Scientist: The surface this antibody Fv covers mixes helices, strands and loops, with charged residues among greasy ones. It belongs to leucyl/phenylalanyl-tRNA--protein transferase from Deinococcus radiodurans.

The target is: MLAHMPAARTFLQHPDPLTREIAEGYAGGSFLMDNGDGLRWYGVPGRALVPLTEDAGLHVARRMRRELKHFRPSVDLAFDEVIAGCRGHLPGSPERDGEWISDELVEIYQHLHTTGLAHSFEVWQGDELAGGVLGLALGGAFIAESKFHRLTNGSKAALIHLAEHLDRQGFALLDAQIQNPHLATLGVYEVTDKEYRRLLRRALALDVEL

The starting design is: VH: QVQLQESGPGLVKPSQTLSLTCSFSGFSLSTEGVGVGWIRQPSGKGLEWLAYIYWDDDKSYNPSLKSRLTISKDTSKNQVSLKITSVTAADTAVYFCARDLEYDFRGWYKFDYWGQGTLVTVSS VL: DIQMTQSTSSLSASVGDRVTITCRASQGISNYLSWYQQKPGKAVKLLIYKASKLQSGVPSRFSGSGSGTDYTLTISSLQQEDFATYFCQQYYKYPWTFGQGTKLEIK

Colleague: Every structure and binding effect we discuss is computed, not measured. H: and L: mark the binder's heavy and light chains, each numbered sequentially; target residues have no prefix. Each trial is compared with the template, the best design so far.

Scientist: H:Y109 rests on N180, and H:K110 grazes D97. Do H:Y109P and H:K110Y make the binder less effective?

Colleague: No, about equally effective in the prediction, so the template stays. Proline makes no lasting contact, but H:Y110 takes over N180, perhaps compensating.

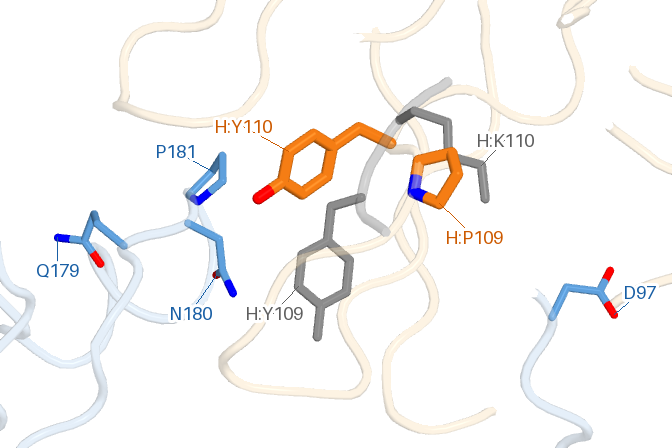
H:Y109P and H:K110Y near D97 and N180, with old side chains gray, new ones orange and target residues blue. Only one of the repeated predictions is pictured each time, with dashes for its possible hydrogen bonds; the text counts only contacts that most of the models share.

Scientist: Consider H:D56E and H:D58E in CDR-H2. Both aspartates form salt bridges with K156, and they hydrogen-bond to H182 and T185 respectively. Do the mutations raise, lower or preserve binding?

Colleague: They raise predicted binding greatly, and both join the template. The salt bridges persist, and H:E58 moves its hydrogen bond to H59 while still touching T185. Glutamate's extra carbon probably gives useful reach.

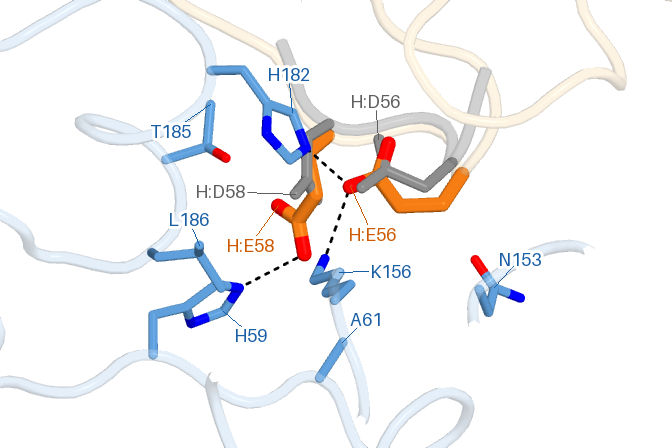
H:D56E and H:D58E near H59, K156, H182 and T185.

Scientist: What happens if we go back with H:E56D and H:E58D, and add L:W96R, where tryptophan lies against N180 and P181?

Colleague: Predicted binding gets weaker, so we keep the template. The H59 bond disappears, and arginine retains only P181. Either loss could matter.

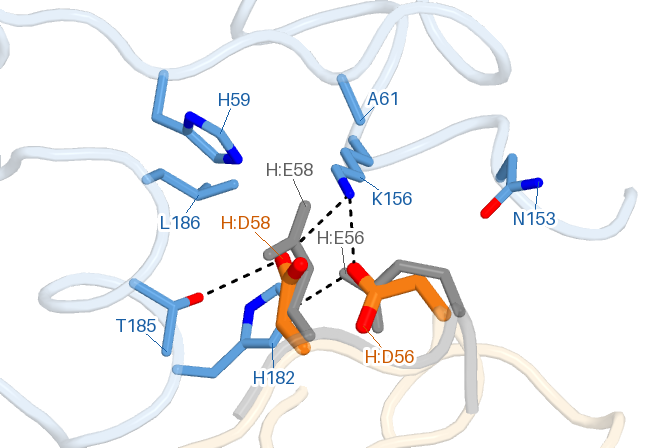
H:E56D and H:E58D near H59, K156 and T185.

Scientist: L:K50 hydrogen-bonds to N35, L:Y94 touches Q179 through P181 and E190, and L:W96 meets N180 and P181. Do L:K50R, L:Y94W and L:W96Y make the binder less effective?

Colleague: No, about equally effective as modelled, and none is kept. Arginine adds G98 and W100, tryptophan trades E190 for A184, and tyrosine loses N180. These changes may balance.

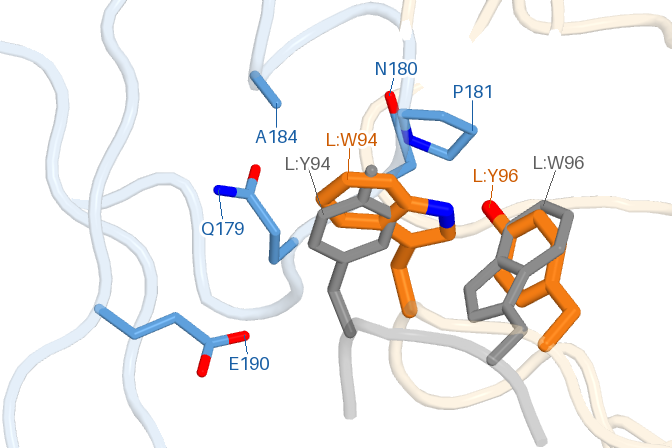
L:Y94W and L:W96Y near Q179, N180, P181 and A184.

Scientist: Consider L:W96Y alone, at that N180 and P181 contact. Does it raise, lower or preserve binding?

Colleague: It preserves predicted binding, and the template stands. Tyrosine keeps both contacts and hydrogen-bonds to Q179's backbone. Either ring seems adequate.

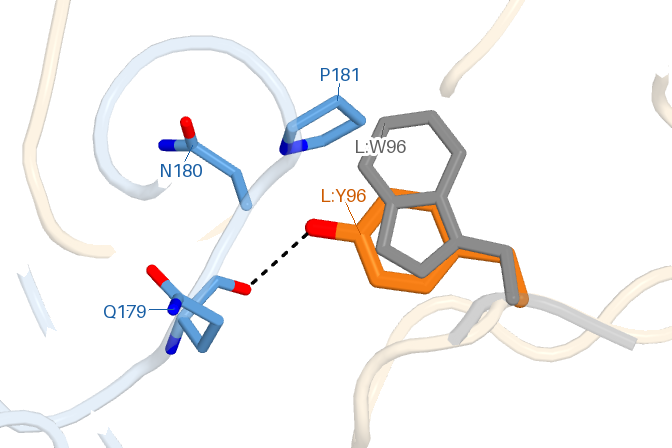
L:W96Y near Q179, N180 and P181.

Scientist: H:D100 in CDR-H3 only brushes P181. What happens with H:D100Y, plus L:Y94W and L:W96Y at the rings touching N180 and P181?

Colleague: Predicted binding improves slightly, and all three carry forward. Each new ring lies against P181. Aromatic faces often suit proline, though no single mutation can take the credit.

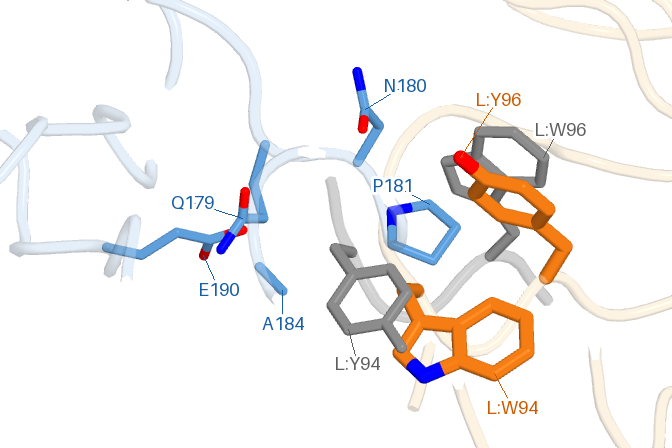
L:Y94W and L:W96Y near N180, P181 and E190.

Scientist: H:R106 forms a salt bridge with E145, hydrogen-bonds to Q177 and L32's backbone, and touches F31, M33 and W100. L:W94 sits on P181. Do H:R106W and L:W94M make the binder less effective?

Colleague: Yes, less effective in the prediction, so both are dropped. H:W106 keeps F31 and M33 but loses the salt bridge and hydrogen bonds, while methionine spans Q179 through P181. I suspect the lost polar bonds, though neither mutation is isolated.

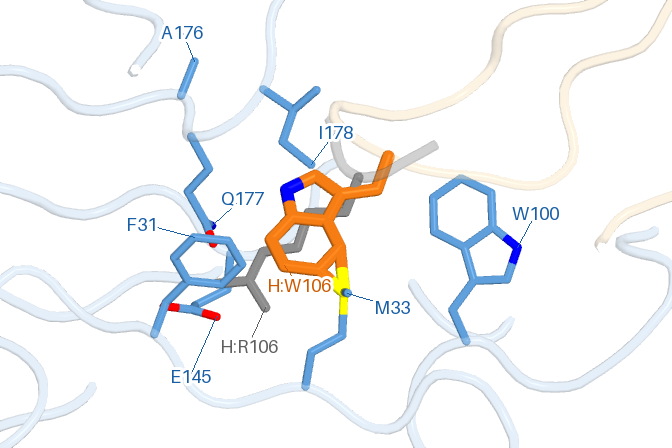
H:R106W near F31, M33, E145 and Q177.

Scientist: Consider H:E56D, H:Y100D and H:W108Y. The glutamate holds K156 and H182, the tyrosine P181, and the tryptophan the R96 to E99 loop. Is binding raised, lowered or preserved?

Colleague: Lowered, by the computation, so the template stays. H:D56 keeps both partners and H:Y108 hydrogen-bonds to the backbones of E99 and W100, but H:D100 hardly reaches P181. That lost packing may contribute.

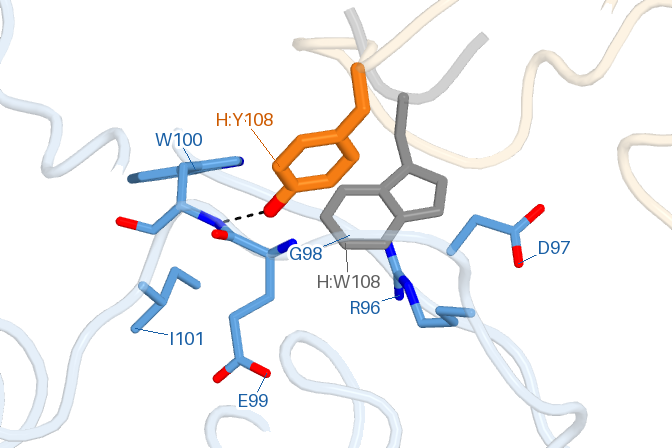
H:W108Y near the loop from R96 to W100.

Scientist: What happens with just H:E56D, at that K156 and H182 contact?

Colleague: Nothing really; predicted binding is roughly unchanged, and the template holds. Aspartate keeps the salt bridge and hydrogen bond. Length seems unimportant here, suggesting that H:D58E drives the earlier large gain.

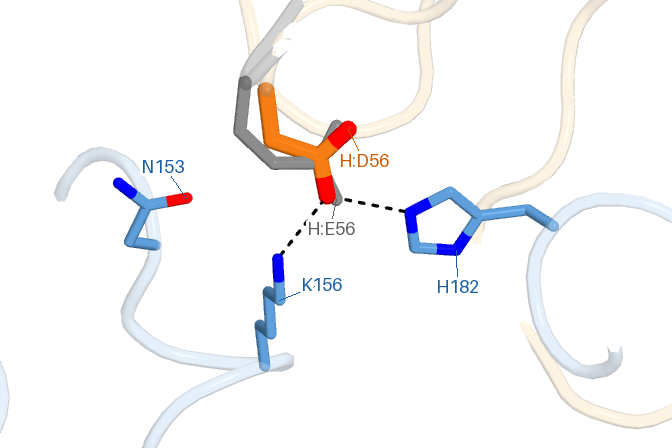
H:E56D near N153, K156 and H182.

Scientist: H:Y100 leans on P181, and H:Y109 hydrogen-bonds to N180. Do H:Y100D and H:Y109P make the binder less effective?

Colleague: No, it is predicted to be about as effective, and neither is kept. Both contacts fade, but proline meets D97 and H:Y54 regains P181, possibly compensating.

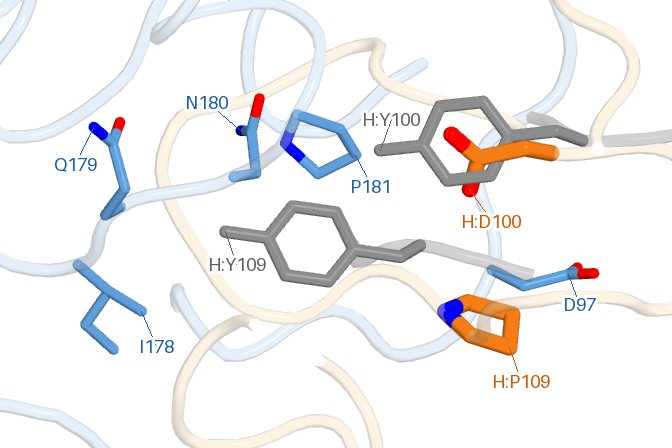
H:Y100D and H:Y109P near D97, N180 and P181.

Scientist: Consider H:E56D with H:W108Y, changing the acid on K156 and the ring along R96 to E99. Do they raise, lower or preserve binding?

Colleague: They raise predicted binding slightly, and both enter the template. H:D56 still pairs with K156; H:Y108 touches D97 and G98 and hydrogen-bonds to N35. Since H:E56D alone is neutral, tyrosine probably supplies the gain. The weaker trial containing this pair differs only by H:Y100D, implicating that mutation there.

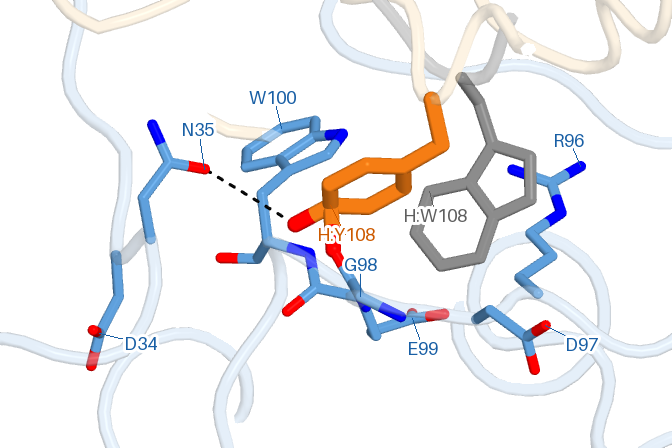
H:W108Y near N35, D97 and G98.

Scientist: Now H:Y108 bonds to N35, while H:Y109 has no stable partner. What happens with H:Y108W and H:Y109P?

Colleague: Predicted binding is roughly unchanged, so neither carries forward. Tryptophan gives up N35 but meets E95, R96 and E99, and proline skims E99. Any preference for H:Y108 looks small.

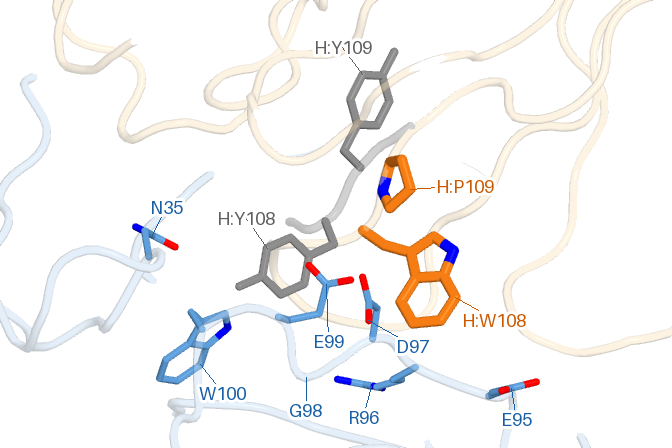
H:Y108W and H:Y109P near N35, E95, R96 and E99.

Scientist: In this template H:Y100 only grazes N180 and P181, and H:Y109 remains unengaged. Do H:Y100D and H:Y109P make the binder less effective here?

Colleague: No, about equally effective as computed; the template stays. Aspartate brushes P181, and proline finds no partner. The contacts don't clearly explain why H:Y100D is tolerated alongside proline.

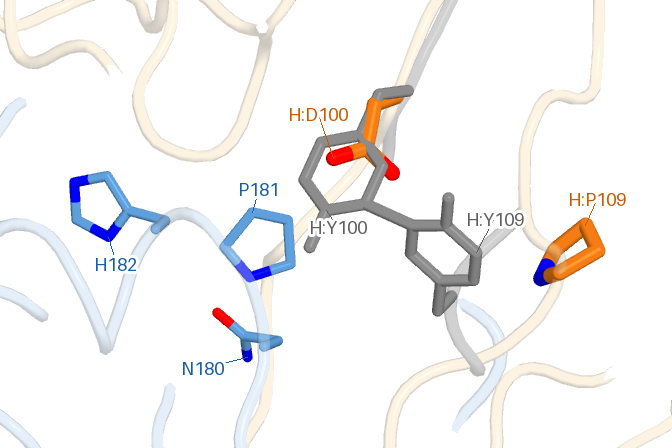
H:Y100D and H:Y109P near N180, P181 and H182.

Scientist: Consider H:K110D, replacing a lysine that forms a salt bridge with D97. Does it raise, lower or preserve binding?

Colleague: It preserves predicted binding and isn't adopted. Aspartate pairs with R96 instead, so this loop apparently accommodates either charge.

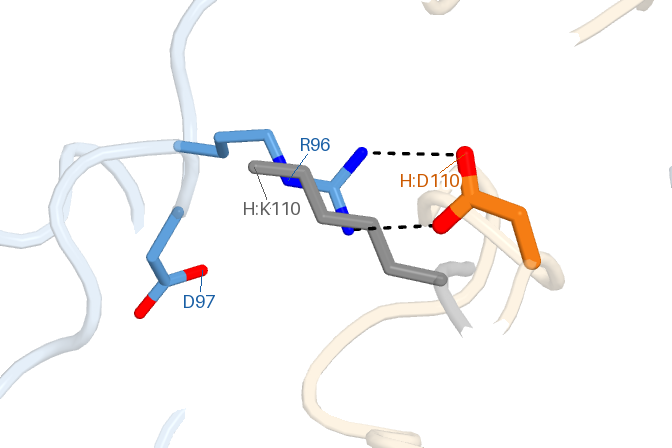
H:K110D near R96 and D97.

Scientist: Which design is best overall?

Colleague: The one carrying H:D58E, H:D100Y, H:W108Y, L:Y94W and L:W96Y. It is predicted to bind far better than the start, with a confidently modelled interface.

Its sequence is: VH: QVQLQESGPGLVKPSQTLSLTCSFSGFSLSTEGVGVGWIRQPSGKGLEWLAYIYWDDEKSYNPSLKSRLTISKDTSKNQVSLKITSVTAADTAVYFCARYLEYDFRGYYKFDYWGQGTLVTVSS VL: DIQMTQSTSSLSASVGDRVTITCRASQGISNYLSWYQQKPGKAVKLLIYKASKLQSGVPSRFSGSGSGTDYTLTISSLQQEDFATYFCQQYYKWPYTFGQGTKLEIK

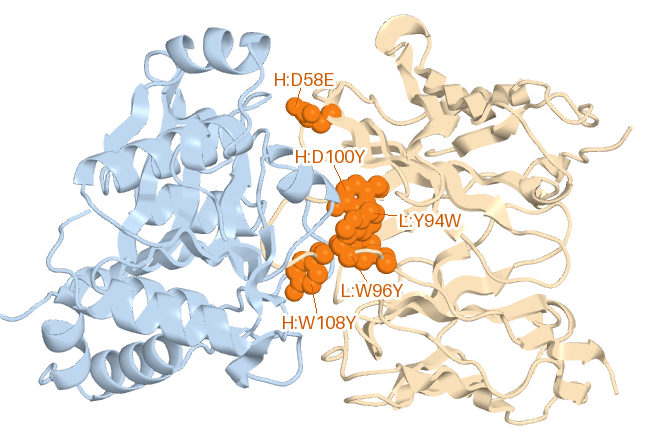
The final complex, with the target pale blue, the binder pale orange and side chains differing from the start as orange spheres.

Scientist: So what does this target want from a binder?

Colleague: The predictions favor acids in CDR-H2: either length at H:56 for K156, and apparently glutamate at H:58 to reach H59. They favor aromatic rings around P181, including H:100, L:94 and L:96, and mildly prefer tyrosine at H:108. H:R106 suits a site needing both packing and a partner for E145.

Other extensive contacts, untested by mutation, come from H:E32 on the N153 to K156 backbone, H:D104 on R96 and S146, and H:F105 among A144, L159, A176 and L183. H:109 and H:110 tolerate change. Avoid H:R106W, L:W94M and L:W96R provisionally, since each appears only in a combination predicted to be weaker, and treat H:Y100D as risky depending on its neighbors.